Student: What is the starting design, and how does it sit on its target?

Tutor: It is a 118-residue nanobody, modelled against mostly helical parts of the bacterial GpW protein.

Student: Here is the target: MAGITLEQAEARLATYLEAEAKVLSGQSYEIDGRALKRANLAEIQAGINIWNQRVKDLSAKASGRSRSANVSPGW

And the starting nanobody: QVQLQESGGGLVQAGGSLRLSCAGSGRSFSFYVMAWFRQAPGKEREFVSSIDIYRGSPVYRDSVKGRFTIARDNAANAVYLQMNSLKPEDTAVYYCAAKIATDSQEYWGQGTQVTVSS

Computed backbone of the complex, before any changes:
Amino acid sequence: MAGITLEQAEARLATYLEAEAKVLSGQSYEIDGRALKRANLAEIQAGINIWNQRVKDLSAKASGRSRSANVSPGW
Amino acid sequence: QVQLQESGGGLVQAGGSLRLSCAGSGRSFSFYVMAWFRQAPGKEREFVSSIDIYRGSPVYRDSVKGRFTIARDNAANAVYLQMNSLKPEDTAVYYCAAKIATDSQEYWGQGTQVTVSS
């Protein structure tokens, strides 16, 4: 995938998981220059969901399941 | 069909120690974070500690940092909370929680009582 590796996606997921824990502990956490707090918990959890899906997709691709591998993006 | 069961609670004197355990059962382990929360009578439930599968770096609320240690055993499908230097203000029902990050599904145990007497 252009611009995002499995390792990069895992790092982003870990960042959002840490953000969730920090705001739940009563602290703030900065992502992309923005301070997030407990009030932002839903946004943090949405980020976890997004990056977890990307990790799963990249893991499947890395496992060699891409037979004839350059499937066009589905449009 | 994921189930969490806490154990290890009890009555202990201030300054004492307890180790809480939480075992997960059901389908293949797919949790991305496991955590401990606690709730004292008349108070809202509060975060205590968590650990994720990626960094494995624990997070603690400030009031327990240095006294509590969270650890995860993926082979046993379990998480532990070692609680040292216990204080009366640590008295609460402690809950194990886990989250599957690809949906908003949260799993909670039934809780275990920890009572710290002065």
């Amino acid at each position: 995938m252009a611009g995002i590796t499995l390792e990069q996606a895992e790092a982003r997921l870990a960042t959002y998981l840490e953000a969730e824990a920090k705001v739940l502990s009563g602290q703030s956490y900065e992502i992309d220059g923005r301070a997030l707090k407990r009030a932002n918990l839903a946004e943090i959890q949405a980020g976890i969901n997004i990056w977890n899906q990307r990790v799963k997709d990249l893991s499947a691709k890395a496992s060699g399941r891409s037979r004839s591998a350059n499937v066009s993006p589905g449009w | 069909q994921v189930q969490l069961q806490e154990s290890g609670g009890g009555l202990v004197q201030a300054g004492g120690s307890l180790r809480l355990s939480c075992a997960g059962s059901g389908r293949s382990f797919s949790f991305y974070v496991m955590a401990w929360f606690r709730q004292a009578p008349g108070k809202e439930r509060e975060f205590v500690s968590s650990i994720d599968i990626y960094r494995g770096s624990p997070v603690y609320r400030d009031s327990v940092k240095g006294r509590f240690t969270i650890a995860r055993d993926n082979a046993a499908n379990a998480v532990y909370l070692q609680m040292n230097s216990l204080k009366p203000e640590d008295t609460a029902v402690y809950y194990c929680a886990a989250k599957i990050a690809t949906d908003s599904q949260e799993y909670w145990g039934q809780g275990t009582q920890v009572t710290v007497s002065s």

Tutor: Numbering is sequential along each chain, with no antibody scheme. The nanobody's Val33, Phe47, Tyr54 and Val59 lie along the target helix spanning Glu10 to Ser25. Its Arg55 and Lys99 form salt bridges with target Glu18 and Glu20, while its Tyr32 reaches target Asn52. All structures and binding effects here are computed, and none has been tested experimentally.

Student: The first trial mutates the nanobody's Tyr32 to Trp and Ser50 to Val. What happens?

Tutor: Tyr32, in CDR1, rests against target Asn52 and hydrogen-bonds to it, while Ser50, in CDR2, grazes target Ala21. The pair is predicted to impair binding, and no reliable pose emerges. Both mutations add bulk and remove a hydroxyl, but neither can be blamed alone.

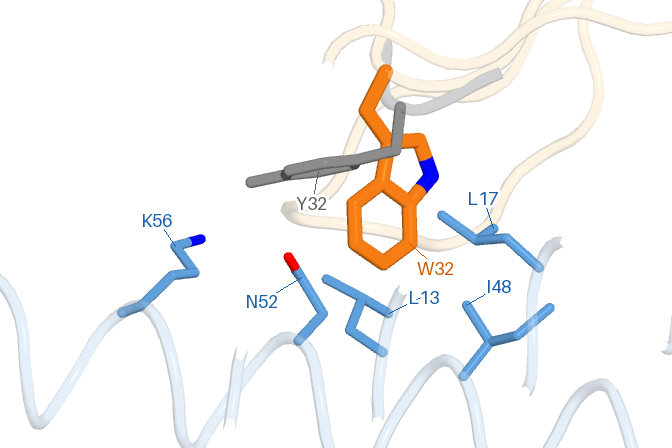
Tyr32 to Trp is overlaid on the earlier pose near Leu13, Leu17 and Asn52, with the old side chain gray, the new one orange and target residues blue. Throughout, dashed lines are the polar contacts of just the one model drawn; some don't hold up in repeat predictions, and the text doesn't count them.

Student: What about Ser57 to Thr with Glu106 to Asp?

Tutor: Ser57, in CDR2, has no lasting target contact, and Glu106, in CDR3, only brushes target Gln45. The modelled interaction gets stronger, making this the incumbent, our best design so far. Neither new residue holds a contact, but the nanobody's Lys99 now leans on target Leu17. The benefit may be indirect and cannot be assigned to either mutation.

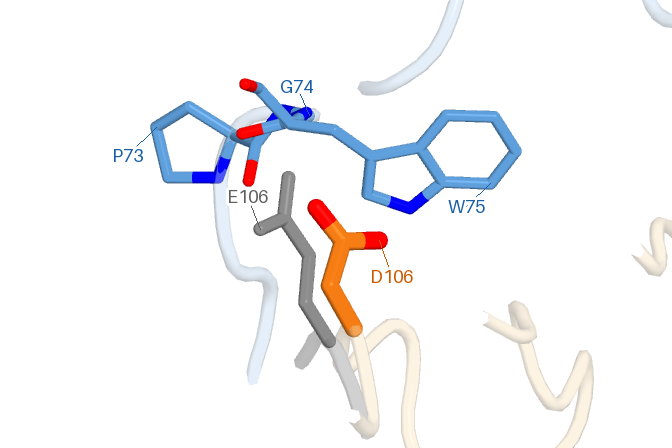
Glu106 to Asp is shown near target Pro73, Gly74 and Trp75, with the old binder overlaid on the new pose.

Student: And Asp103 to Asn on that incumbent?

Tutor: Asp103, in CDR3, makes no consistent contact with the target. Swapping its acid for an amide is predicted to be very damaging, and leaves the pose uncertain. The contacts do not explain why.

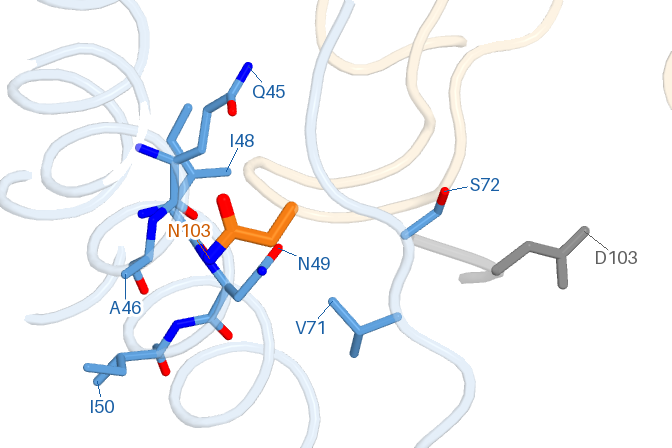
Asp103 to Asn is overlaid on the earlier pose near target Gln45, Ile48 and Asn49.

Student: How does Arg55 to Ser fare?

Tutor: Arg55, in CDR2, lies against target Ala14, hydrogen-bonds to Thr15 and Tyr29, and pairs with Glu18. The modelled interaction gets much weaker, with no dependable pose. Serine is short and neutral, so it probably cannot replace that network.

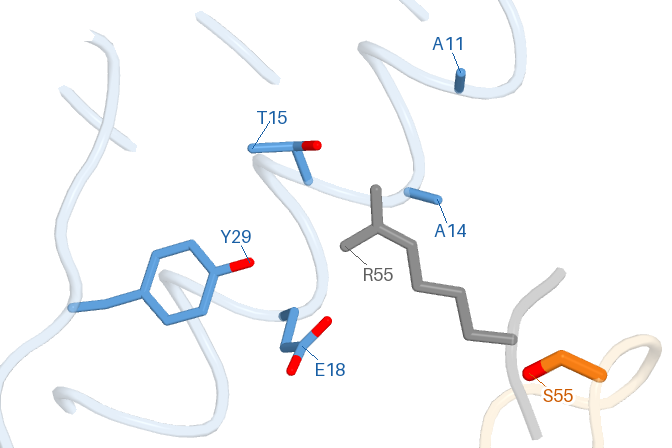
Arg55 to Ser is overlaid on the earlier pose near target Thr15, Glu18 and Tyr29.

Student: Suppose we combine Tyr32 to Arg and Lys99 to Arg?

Tutor: In the incumbent, Tyr32 sits against target Leu13 and Leu17, while Lys99, in CDR3, touches Leu17 and pairs with Glu20. Together the mutations are predicted to impair binding severely, and the nanobody cannot be placed with confidence. A charge beside two leucines may be costly, though this trial cannot separate the two changes.

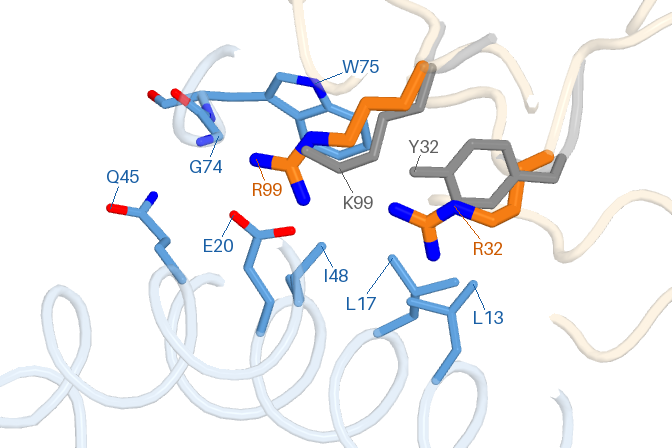
Tyr32 to Arg and Lys99 to Arg are overlaid on the earlier pose near target Leu13, Leu17 and Glu20.

Student: What does Tyr32 to Leu do?

Tutor: It replaces the ring lying against target Leu13 and Leu17. This is predicted to be advantageous and gives a new incumbent. Leu32 packs against Leu13, while the nanobody's Lys99 loses its contact with Leu17. A compact hydrophobic side chain may fit this nonpolar patch more comfortably, although the contacts alone show no gain.

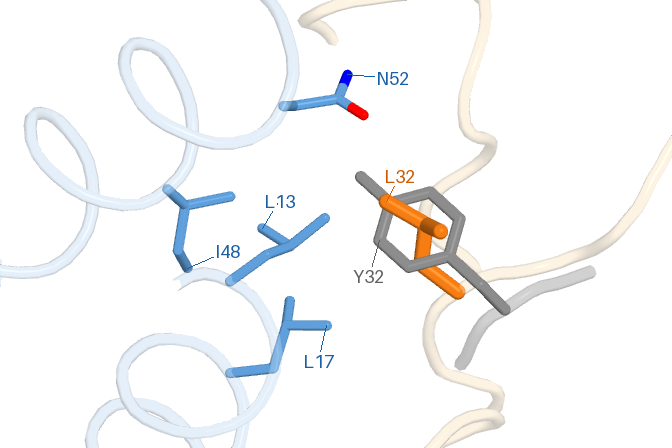
Tyr32 to Leu is shown with target Leu13, Leu17, Ile48 and Asn52.

Student: And from there, Leu32 to Val?

Tutor: Leu32 rests on target Leu13. With valine the modelled interaction gets weaker, so leucine stays. Val32 keeps no steady contact, which suggests that a side chain one carbon shorter falls short of the patch.

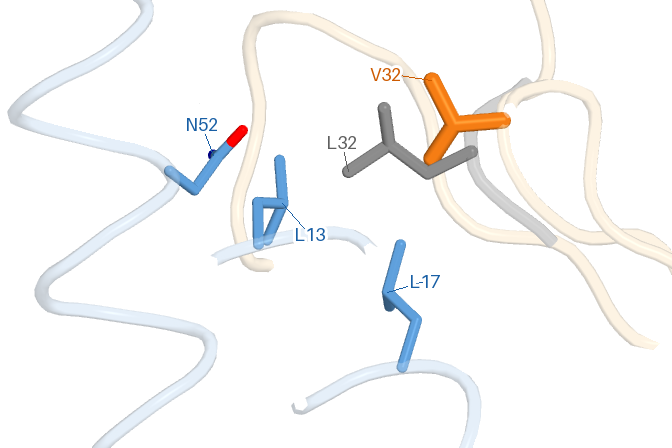
Leu32 to Val is shown with target Leu13, Leu17 and Asn52.

Student: How about Val59 to Leu?

Tutor: Val59, in CDR2, nestles against target Ala21 and Lys22. The mutation is predicted to impair binding. Leucine touches the same residues, but the pose shifts, perhaps because the nanobody must move to accommodate the longer side chain.

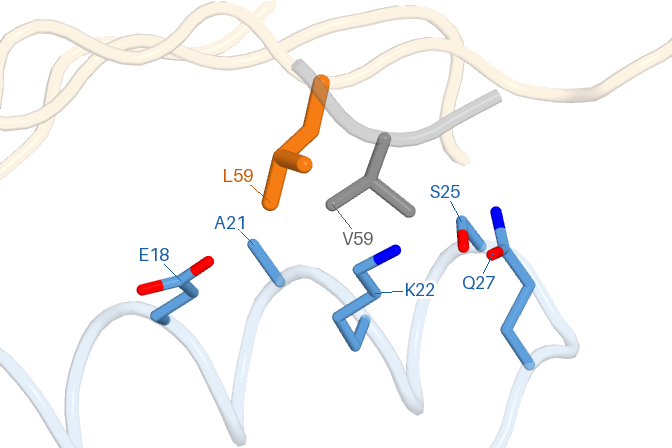
Val59 to Leu is shown with target Ala21, Lys22 and Ser25.

Student: What comes of Arg55 to His?

Tutor: Arg55 here contacts target Ala14, hydrogen-bonds to Thr15 and forms the salt bridge with Glu18. Histidine is predicted to be highly damaging. It keeps the Ala14 contact but loses both polar links, suggesting that packing alone is insufficient here.

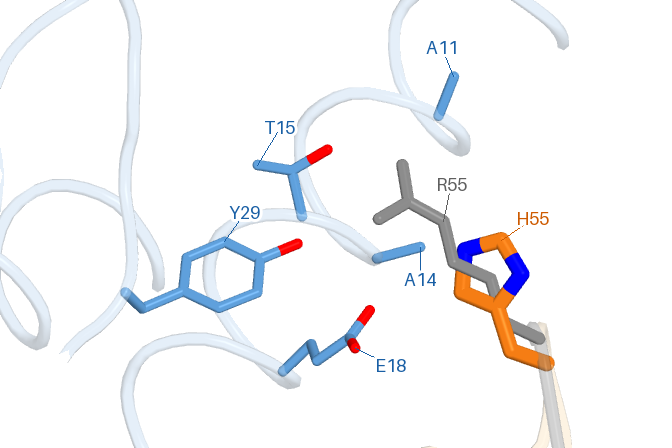
Arg55 to His is shown with target Ala14, Thr15 and Glu18.

Student: And Arg55 to Asp?

Tutor: This reverses the charge of the residue engaging target Ala14, Thr15 and Glu18. The modelled interaction gets far weaker, and no convincing pose results. Aspartate lacks arginine's reach and would probably repel Glu18.

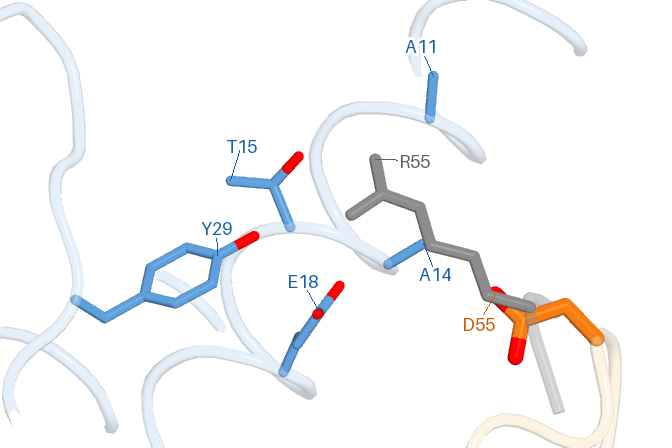
Arg55 to Asp is overlaid on the earlier pose near target Ala14, Thr15 and Glu18.

Student: What about Arg55 to Asn?

Tutor: A neutral amide takes over from the arginine at those same target residues. It is predicted to impair binding greatly, again without a trustworthy pose. Asparagine can donate hydrogen bonds, but this site seems to need length and positive charge too.

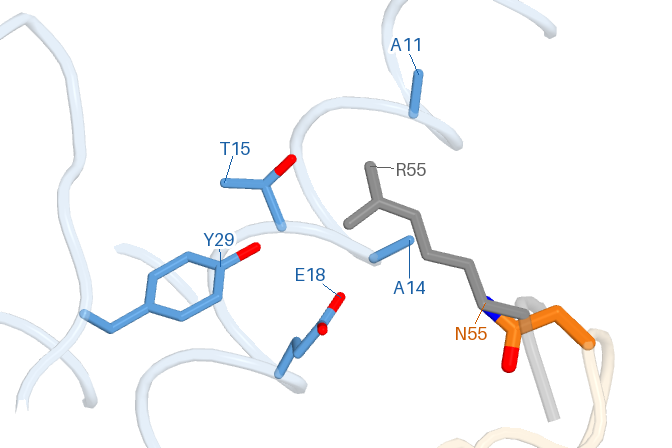
Arg55 to Asn is overlaid on the earlier pose near target Ala14, Thr15 and Glu18.

Student: What if Asp52 goes to Val and Ala101 to Tyr?

Tutor: The nanobody's Asp52, in CDR2, skims target Ala14, and its Ala101, in CDR3, makes a backbone hydrogen bond to target Asn52. The combination is predicted to be very damaging, with an unresolved pose. Tyrosine might crowd that close backbone approach, or valine might disturb CDR2; either or both could be responsible.

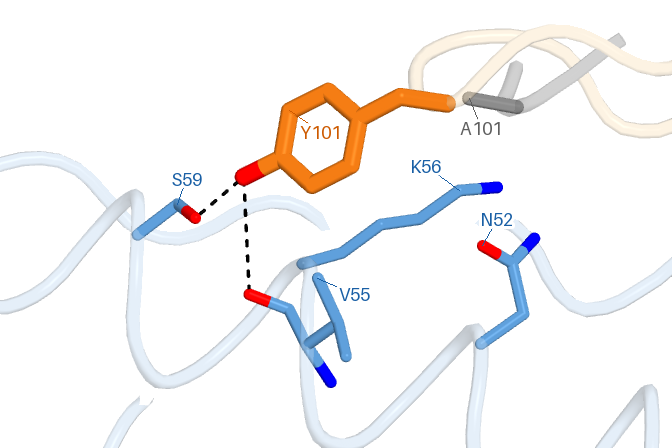
Ala101 to Tyr is shown with target Asn52, Val55 and Lys56.

Student: How does Asp103 to Ser turn out?

Tutor: Asp103 still has no stable partner on the target. Serine is predicted to improve binding, and this becomes the incumbent. Ser103 makes no steady contact either. Since asparagine also removes the charge yet fares much worse, neutrality alone cannot be the reason. An effect on loop shape is possible, but the contacts leave it open.

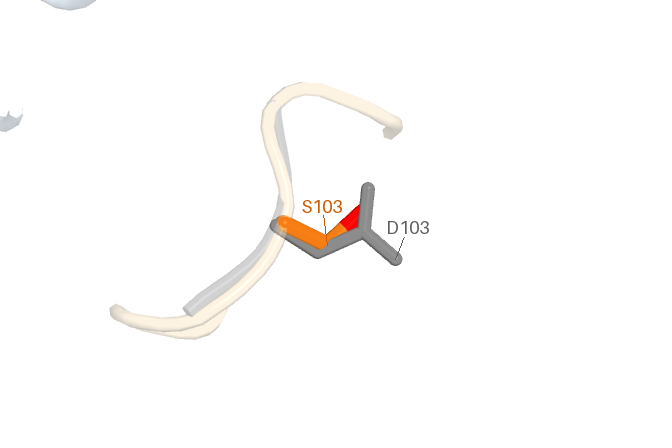
Asp103 to Ser is shown with no target residue close enough to be drawn.

Student: What does Arg55 to Ser do on this incumbent?

Tutor: Arg55 still engages target Ala14, Thr15 and Glu18. Once more the modelled interaction gets much weaker and the pose is uncertain. The changes at nanobody positions 32 and 103 apparently do not compensate for losing arginine.

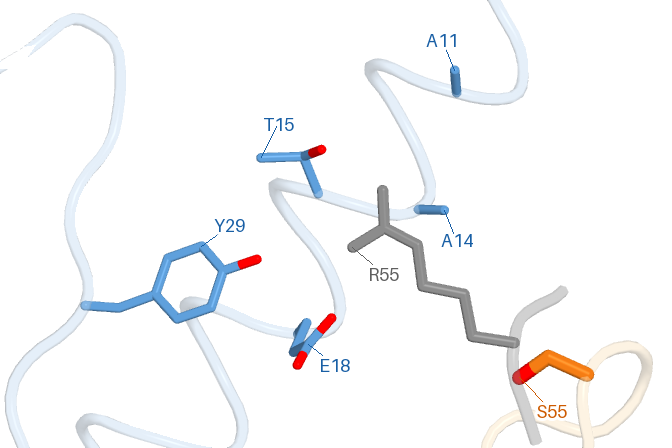
Arg55 to Ser is overlaid on the earlier pose near target Ala14, Thr15 and Glu18.

Student: And Lys99 to Asn?

Tutor: Lys99 forms the salt bridge with target Glu20. Asparagine is predicted to be severely damaging, and yields no reliable placement. Being shorter and uncharged, it probably leaves Glu20 without a partner.

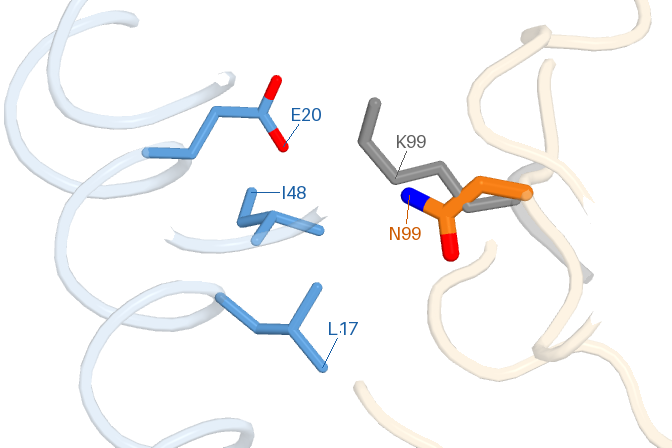
Lys99 to Asn is overlaid on the earlier pose near target Leu17, Glu20 and Ile48.

Student: What happens with Leu32 to Arg?

Tutor: In this incumbent, Leu32 only lightly touches target Leu13, Leu17 and Asn52. The mutation is predicted to impair binding sharply, leaving no credible pose. Even a lightly engaged position can be selective, and its largely nonpolar surroundings probably suit a long, charged side chain poorly.

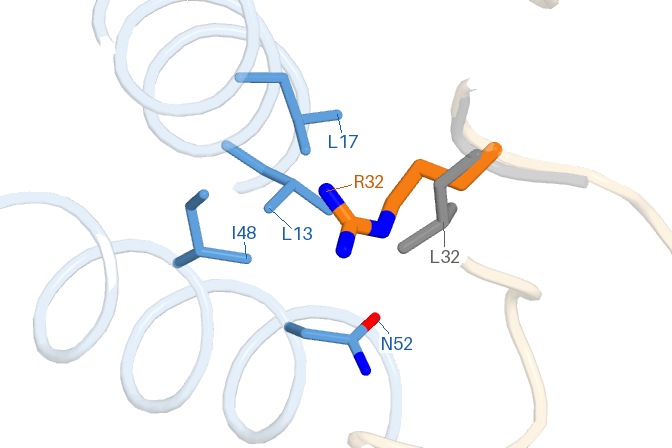
Leu32 to Arg is overlaid on the earlier pose near target Leu13, Leu17 and Asn52.

Student: And Lys99 to Arg by itself?

Tutor: This keeps a positive charge where lysine pairs with target Glu20. The modelled interaction gets weaker, though less drastically than with asparagine. The salt bridge survives, and the nanobody's Leu32 gains contact with target Leu17, so the contacts do not account for the decline. Arginine's broader tip may fit less well.

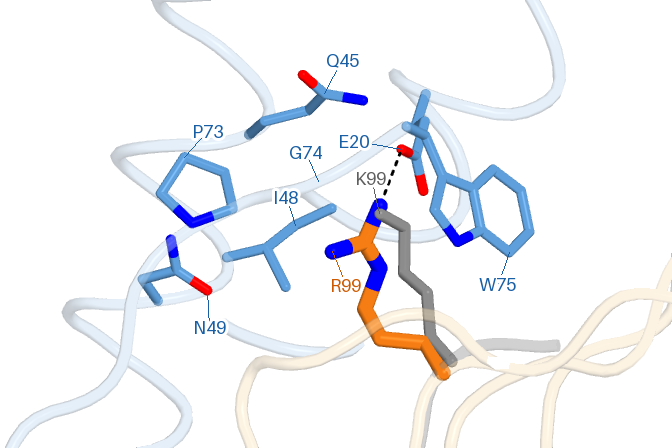
Lys99 to Arg is shown with target Glu20, Gln45 and Ile48.

Student: Which design is best overall?

Tutor: The one carrying Tyr32 to Leu, Ser57 to Thr, Asp103 to Ser and Glu106 to Asp. It is predicted to bind far better than the start, with moderate confidence in the modelled interface.

Its sequence is: QVQLQESGGGLVQAGGSLRLSCAGSGRSFSFLVMAWFRQAPGKEREFVSSIDIYRGTPVYRDSVKGRFTIARDNAANAVYLQMNSLKPEDTAVYYCAAKIATSSQDYWGQGTQVTVSS

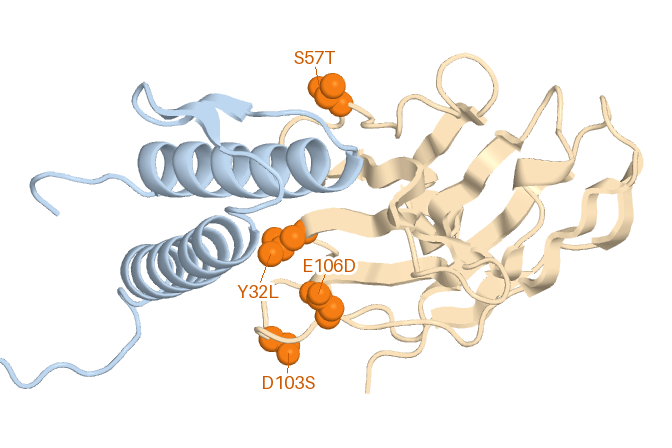
The final complex has the target in pale blue, the binder in pale orange and side chains that differ from the start as orange spheres.

Student: So what does this target want from a binder?

Tutor: The predictions favor two positive charges: Arg55 for target Glu18 and Thr15, and Lys99 for target Glu20. Alongside them runs a hydrophobic strip, with Tyr54 against target Glu10, Leu13, Ala14 and Leu17, Val33 against Leu17, Phe47 against Ala21, Leu24 and Ser25, and Val59 against Ala21 and Lys22. The first three of those nanobody residues go unmutated, so their importance is inferred from contacts. The backbone of Ala101 adds a hydrogen bond to target Asn52.

On the nanobody, the models also prefer a medium-sized hydrophobic leucine at 32 and serine at 103. They argue against shortening or neutralizing the side chains at 55 and 99, reversing the charge at 55, placing arginine at 32 or 99, shrinking 32 to valine, enlarging 59 to leucine, and putting asparagine at 103.